# Mutating a nanobody against a Neisseria Arm DNA-binding domain

The target is an Arm DNA-binding domain-containing protein from Neisseria, and the sequence used may represent just one domain of it. The site is a face of strands bearing lysines, arginines and tyrosines, bordered by loops. All structures and binding outcomes described here come from computation, and none has been measured.

Target sequence: MKLNDRQIKNAKPAEKPFKLNDGKGLYLYINTSVGKLWRFDFSHNGKRKTLSIGKYPTVSLAEARQTAENARRLLASGQDPNRKSVNGKPLSVIPFGTLPPSGINTVKQD

Starting nanobody: QVQLQESGGGLVQAGGSLRLSCAASGSDFSDSEMGWYRQAPGKQREFVAISHLGETAYAGSVKGRFTISRDNAKNTVYLQMNSLEPEDTAVYYCNVEEFGEQYWGQGTQVTVSA

Predicted complex (target, then binder):
Amino acid sequence: MKLNDRQIKNAKPAEKPFKLNDGKGLYLYINTSVGKLWRFDFSHNGKRKTLSIGKYPTVSLAEARQTAENARRLLASGQDPNRKSVNGKPLSVIPFGTLPPSGINTVKQD
Amino acid sequence: QVQLQESGGGLVQAGGSLRLSCAASGSDFSDSEMGWYRQAPGKQREFVAISHLGETAYAGSVKGRFTISRDNAKNTVYLQMNSLEPEDTAVYYCNVEEFGEQYWGQGTQVTVSA
Repeated sequence: MKLNDRQIKNAKPAEKPFKLNDGKGLYLYINTSVGKLWRFDFSHNGKRKTLSIGKYPTVSLAEARQTAENARRLLASGQDPNRKSVNGKPLSVIPFGTLPPSGINTVKQD
Repeated sequence: QVQLQESGGGLVQAGGSLRLSCAASGSDFSDSEMGWYRQAPGKQREFVAISHLGETAYAGSVKGRFTISRDNAKNTVYLQMNSLEPEDTAVYYCNVEEFGEQYWGQGTQVTVSA
């Protein structure tokens, strides 16, 4: 069952960190020391990896879902969503309109 | 096949130190959640420490005394246990969580005598 903003806002940190899943590899990692962190688990070239998306509420649920979808599109094209752009940010977090329209490292467009 | 092998347990006097190791095989766990749990006789297994992507957390009863660390090149997680108390006596289990699957080691006995 996908998350909603009420569940996220009301989630109480516990002694042990825990995860609230949004589905398809996206989850909110809840830790008393660092708060609520968006993460995306994926596999690339047979290796299990995790993309760190950002901290709730600075990164909203909608923004976290957008980033996860960008990551899934990159994976479908054979690219590593954690691969860095020229400014050091992962390709999956680059805003849609700032990537080259047709480049060697193309993000798939609808 | 994922396998986890704990080592480093033993008998130690109160105030002493031990370092536990857990070598993992069967997958690369660099980005996976790895941690330590313990179970004393007649009690439920309890959380001790966890490490994921550079973030750590500890049970309140061990905070300040225990330190989790890992060497991803060796696919290994460690637990440094200082200032041990008799209440720390338990079987210590290594745990790895990956894509919702939980993997457990066989455990290593730690016994702290007064």

Residues are numbered sequentially along each chain, without an antibody numbering scheme. In the starting model, the binder's CDR3 lies by target K19, D41, F42 and R48, and its CDR1 reaches target K47, K49 and T50. CDR2 meets target P17, V34, R39 and T50, while framework residues rest against target E15 and K16. Each round mutates the running best, initially this design, and is compared with it.

## CDR3 and CDR1 along the target's strands

In round 1, F99E is predicted to weaken binding greatly. The original CDR3 phenylalanine lies against target D41, F42 and R48, whereas the mutant has no reliable docked model. Glutamate probably fails because it removes a broad nonpolar surface and brings a negative charge near target D41. The starting design is retained.

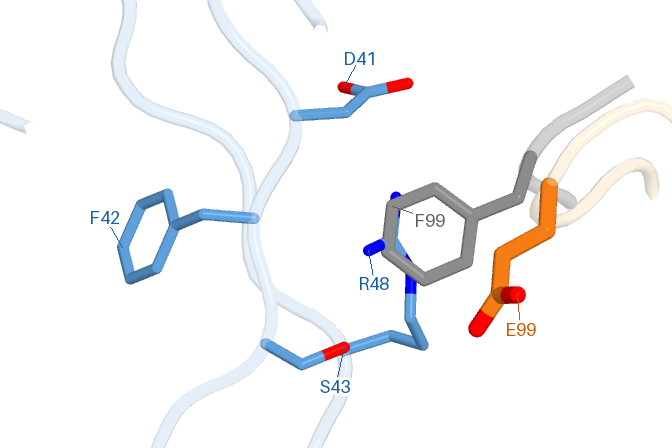
F99E beside target D41, F42, S43 and R48, with the old side chain in gray, the new one in orange and target residues in blue. Throughout, dashed lines are the polar contacts of just the one model drawn; the text follows the consensus of the predictions, so the two can differ.

Round 2 introduces E98W, and predicted binding is improved. The CDR3 glutamate forms a salt bridge with target R48. Tryptophan gives this up but lies against both R48 and K49 and hydrogen-bonds to target T50. Its ring plausibly suits the long hydrocarbon portions of these basic side chains. Binder F47, I50 and T56 also gain contacts, although binder E97 loses its salt bridge to target K19 and binder D31 loses a hydrogen bond. E98W enters the running best.

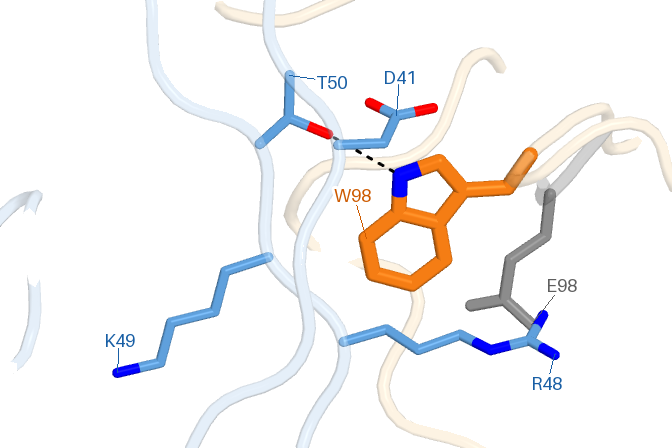
E98W with target D41, R48, K49 and T50.

The round 3 variant, E33W + W98D + F99N, is predicted to bind far worse and is discarded. It replaces the CDR1 glutamate that hydrogen-bonds to target Y29, along with both CDR3 aromatics around target R48. No dependable complex emerges, and the loss cannot be assigned to any one mutation.

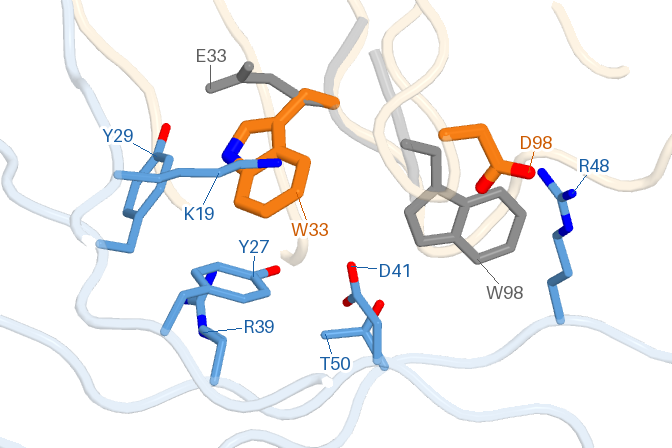
E33W and W98D laid onto the earlier design's pose, near target K19, Y27, Y29, R39, D41, R48 and T50.

With D31F in round 4, predicted binding is reduced. The CDR1 aspartate touches target K49 and hydrogen-bonds to the backbone of target T50. Phenylalanine touches both residues but cannot make that bond, and binder W98 also loses its contacts with them. A small polar side chain seems to fit better here, so D31 stays.

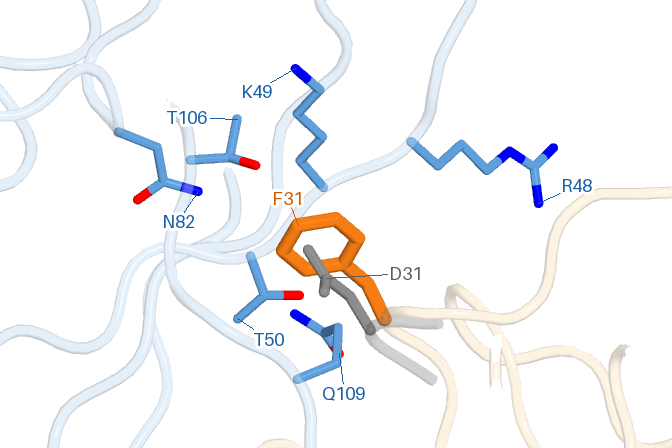
D31F with nearby target residues, including R48, K49 and T50.

E101K, in round 5, is predicted to weaken binding. The CDR3 glutamate pairs with target R48, while lysine finds no stable partner and may be repelled by the arginine. A new hydrogen bond from binder Y37 to target K16 comes with lost contacts at binder E33, F47 and W98. The mutation is dropped.

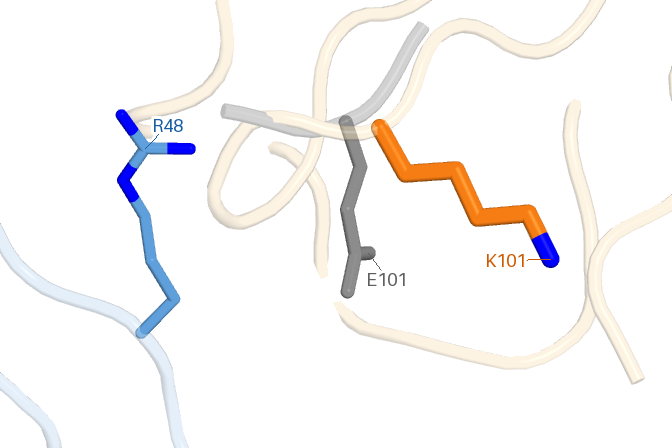
E101K beside target R48.

## CDR2 and CDR3 across the loop and strand contacts

Round 6 tests A57W, which is predicted to bind worse. The CDR2 alanine touches only target P17. Tryptophan adds contact with target Y29 and N31 and hydrogen bonds to N31 and S33, while binder T56 loses its backbone bond to N31. These contacts do not explain the decline, though the large ring may strain the fit against the loop. The running best is unchanged.

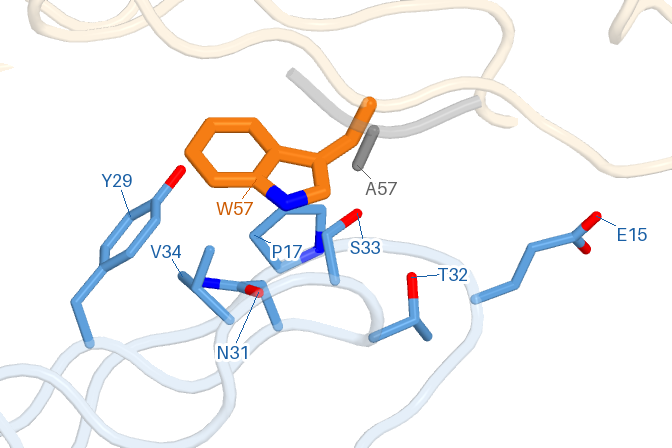
A57W among target E15, P17, Y29, N31, T32, S33 and V34.

Predicted binding is reduced by E101Y in round 7. Tyrosine only grazes target R48, so the ring apparently cannot replace the glutamate's salt bridge. Binder A57 gains contact with target T32, and binder G60 loses its backbone bond to target E15. E101 is retained.

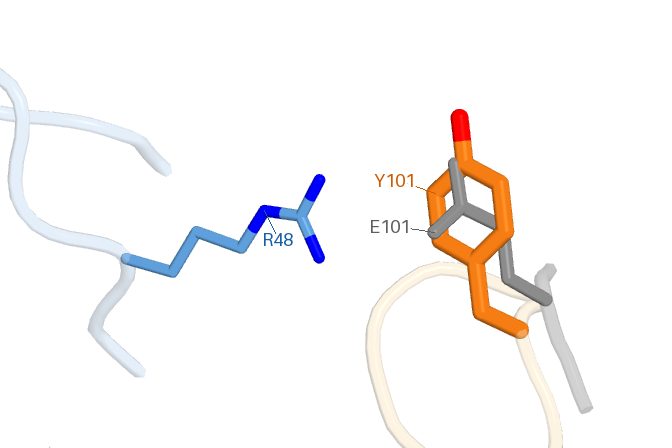
E101Y beside target R48.

In round 8, L53D + A59H + W98F is predicted to weaken binding sharply and is set aside. Before mutation, CDR2 L53 rests on target R39 and T50, CDR2 A59 brushes target E15, and CDR3 W98 engages target R48, K49 and T50. The variant cannot be placed with confidence. Losing the leucine's nonpolar surface or the tryptophan's hydrogen bond could matter, but the effects are not separable.

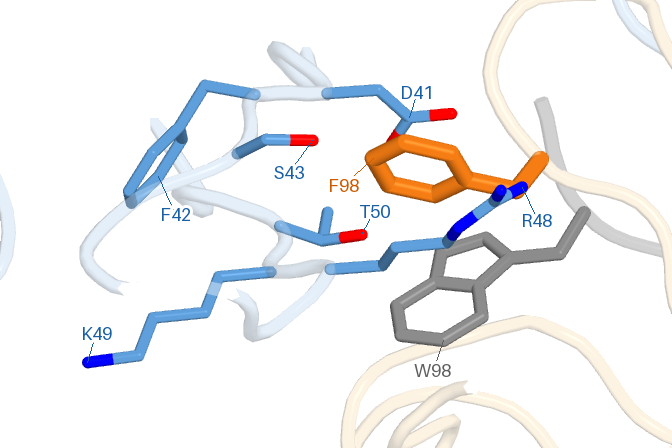
W98F with target D41, F42, S43, R48, K49 and T50.

Round 9 makes L53P alone, and the variant is predicted to bind worse. Proline loses the leucine's contact with target T50 and scarcely reaches target R39. It may also reshape CDR2, since binder E55 shifts from target V34 to N31, and binder T56 and G60 lose backbone hydrogen bonds. Leucine remains.

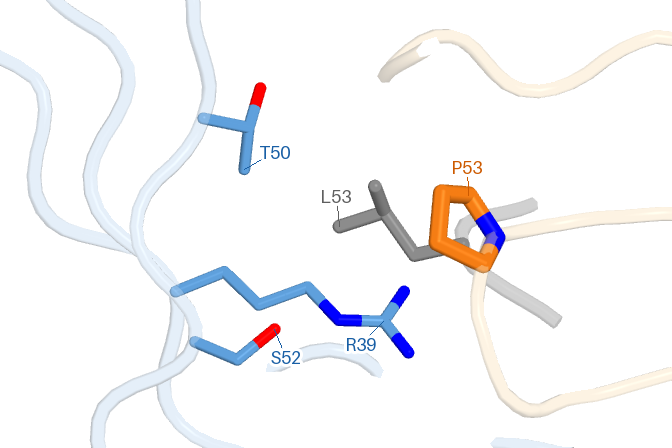
L53P with target R39, T50 and S52.

For W98L in round 10, predicted binding is reduced. Leucine keeps the contact with target R48 but neither reaches K49 nor hydrogen-bonds to T50, although binder F99 now touches K49. Hydrophobicity alone appears insufficient without the reach and ring NH of tryptophan, which is kept.

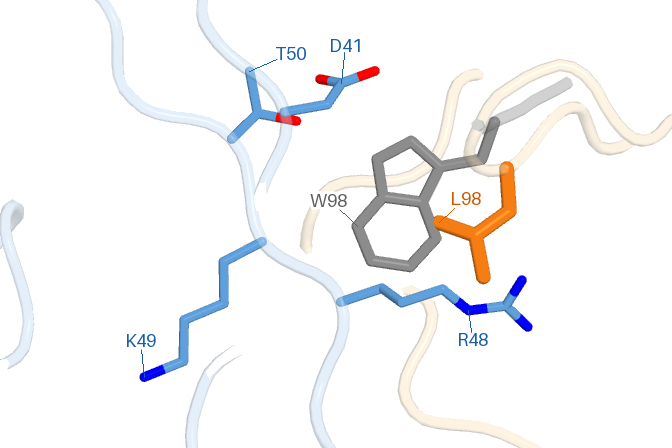
W98L with target D41, R48, K49 and T50.

## The surface around target K19, Y29 and R48

E33P, in round 11, is predicted to weaken binding severely and is not adopted. The glutamate hydrogen-bonds to target Y29, and the proline variant yields no trustworthy pose. Proline cannot supply that side-chain bond and may also distort the end of CDR1.

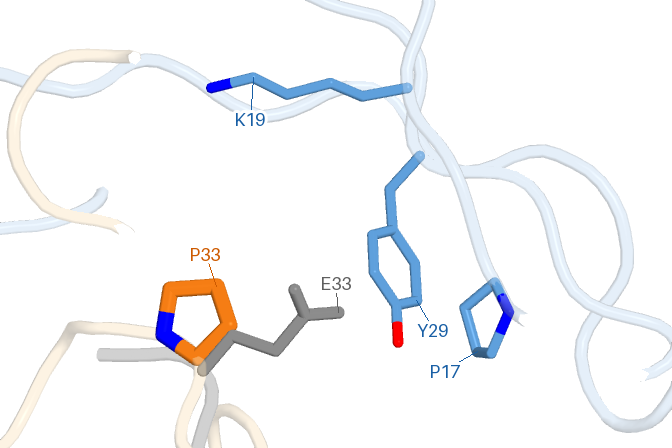
E33P near target P17, K19 and Y29.

Round 12 introduces E101R, which is predicted to bind worse. Like lysine, arginine gives up the salt bridge to target R48 and makes no lasting contact. Binder Y37 and E97 gain polar interactions with target K16 and K19, respectively, but binder W98 loses its hold on target K49 and T50. Glutamate stays in place.

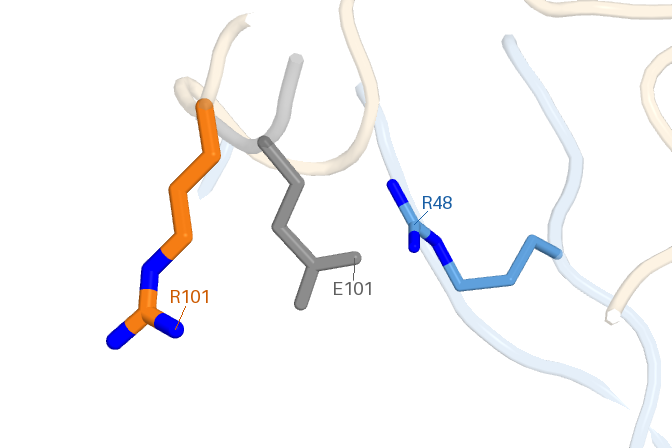
E101R beside target R48.

In round 13, A57S + E97D + G100F is predicted to strengthen binding. In CDR2, serine keeps the alanine's contact with target P17 and adds T32. In CDR3, aspartate forms a salt bridge with target K19, which the glutamate only skims. Phenylalanine covers target K19, N21 and Y27, where glycine has no steady contact.

Elsewhere, binder F99 gains a backbone hydrogen bond to target D41, and binder H52 gains contact with target Y29 while losing its hydrogen bond to R39. Binder E55 and T56 each lose a contact. The charge pair and the added aromatic surface are both plausible contributors, but no mutation is tested alone. All three join the running best.

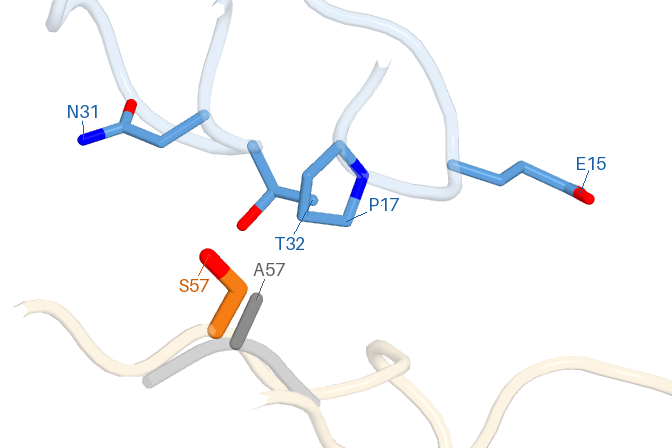
A57S with target E15, P17, N31 and T32.

Predicted binding is improved by T56I in round 14. Neither side chain at this CDR2 position contacts the target consistently. Binder E55 gains a hydrogen bond to target N31, and binder H52 loses contact with target R39. The benefit may be indirect, through loop shape, but the contacts do not establish a cause. T56I is carried forward.

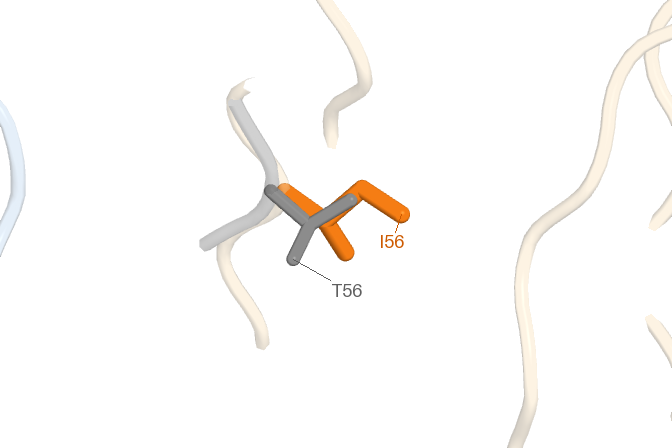
T56I, with no target residue close enough to be drawn.

Round 15 makes H52M, and this variant is predicted to bind better. Both CDR2 side chains lie against target Y29, so the contacts offer no clear explanation. Flexible, nonpolar methionine may fit the tyrosine ring more closely than histidine does. It becomes part of the running best.

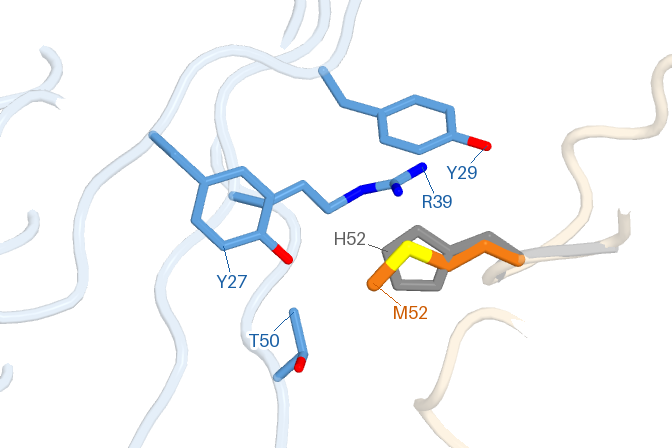
H52M with target Y27, Y29, R39 and T50.

With E101W in round 16, predicted binding is greatly reduced. The salt bridge to target R48 disappears, and the new tryptophan finds no steady partner. Binder S27 bonds to R48, binder W98 trades target K49 for D41 and F42, and binder S57 loses target T32. This rearrangement apparently fails to make up for the lost charge pair, and E101 is retained.

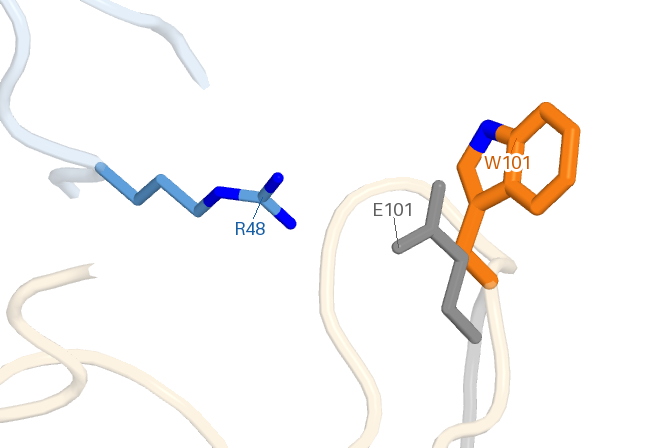
E101W beside target R48.

The round 17 variant, W98D + F100L + E101D, is predicted to bind much worse and is discarded. Neither aspartate holds a target contact, so the tryptophan's interactions and the glutamate's salt bridge are both gone. Leucine touches target R48 instead of the K19, N21 and Y27 patch, and binder D97 and F99 lose their polar links to target K19 and D41. CDR3 appears broadly dislodged, with no single mutation identifiable as the cause.

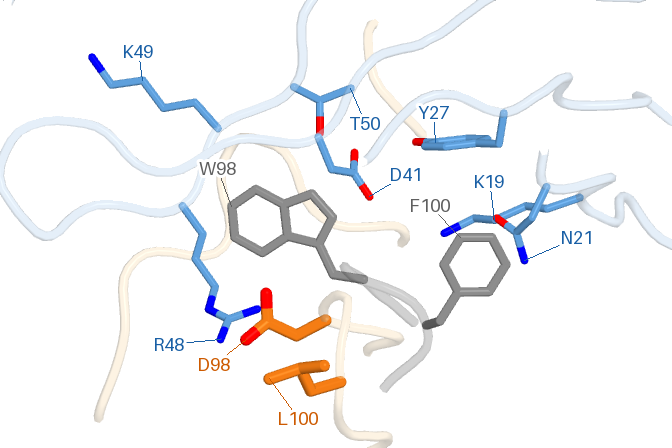
W98D and F100L with target K19, N21, Y27, D41, R48, K49 and T50.

In round 18, E33D is predicted to weaken binding. Glutamate both lies against and hydrogen-bonds to target Y29, whereas the shorter aspartate pairs with target K19 instead. Despite this salt bridge and new contacts from binder Y37 and M52, reaching the tyrosine seems more valuable. E33 stays.

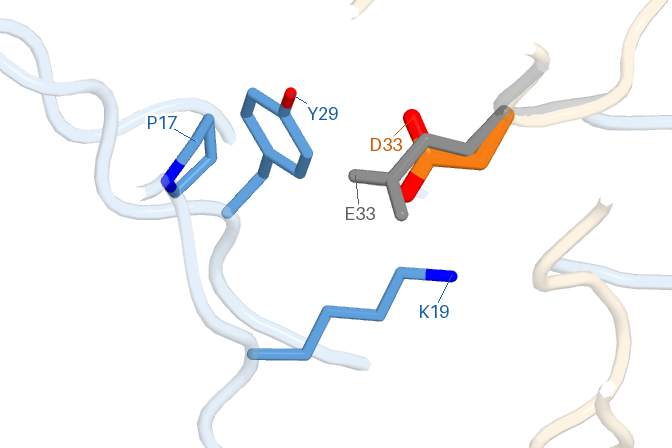
E33D near target P17, K19 and Y29.

## What the target wants from a binder

The best design is the round 15 variant, carrying H52M + T56I + A57S + E97D + E98W + G100F. It has a confidently modelled interface and is predicted to bind far better than the starting nanobody.

Final nanobody: QVQLQESGGGLVQAGGSLRLSCAASGSDFSDSEMGWYRQAPGKQREFVAISMLGEISYAGSVKGRFTISRDNAKNTVYLQMNSLEPEDTAVYYCNVDWFFEQYWGQGTQVTVSA

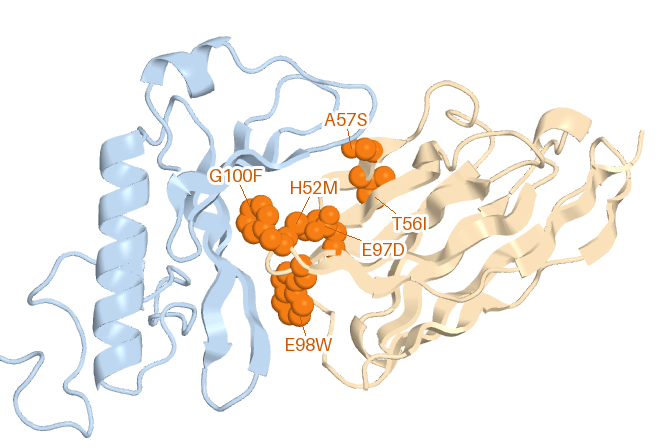
The whole final complex, with the target in pale blue, the binder in pale orange and side chains that differ from the start as orange spheres.

The predictions favor a CDR3 with an aromatic center and acidic flanks. Binder W98 spans target R48, K49 and T50, F99 covers target D41, F42 and R48, and F100 covers target K19, N21 and Y27. On either side, binder D97 pairs with target K19 and E101 with target R48. The support for D97 and F100, as for S57, comes from a combined change.

Outside CDR3, the predictions favor a small hydrogen-bonding residue at binder position 31 for the target T50 backbone, and a glutamate at 33 long enough to reach target Y29. In CDR2, they favor methionine at 52 against target Y29, leucine at 53 against target R39 and T50, isoleucine at 56 for unclear reasons, and a small residue at 57 beside target P17 and T32. Binder Y37, F47 and I50 cover the target's E15 to P17 loop, though they are never varied.

The predictions disfavor basic or aromatic residues at binder position 101, large rings at 31 or 57, proline at 33 or 53, aspartate at 33, leucine at 98 and glutamate at 99. Although the site is rich in positive charge, acidic side chains appear to help only where they reach a suitable partner, and the middle of CDR3 is better served by aromatic rings.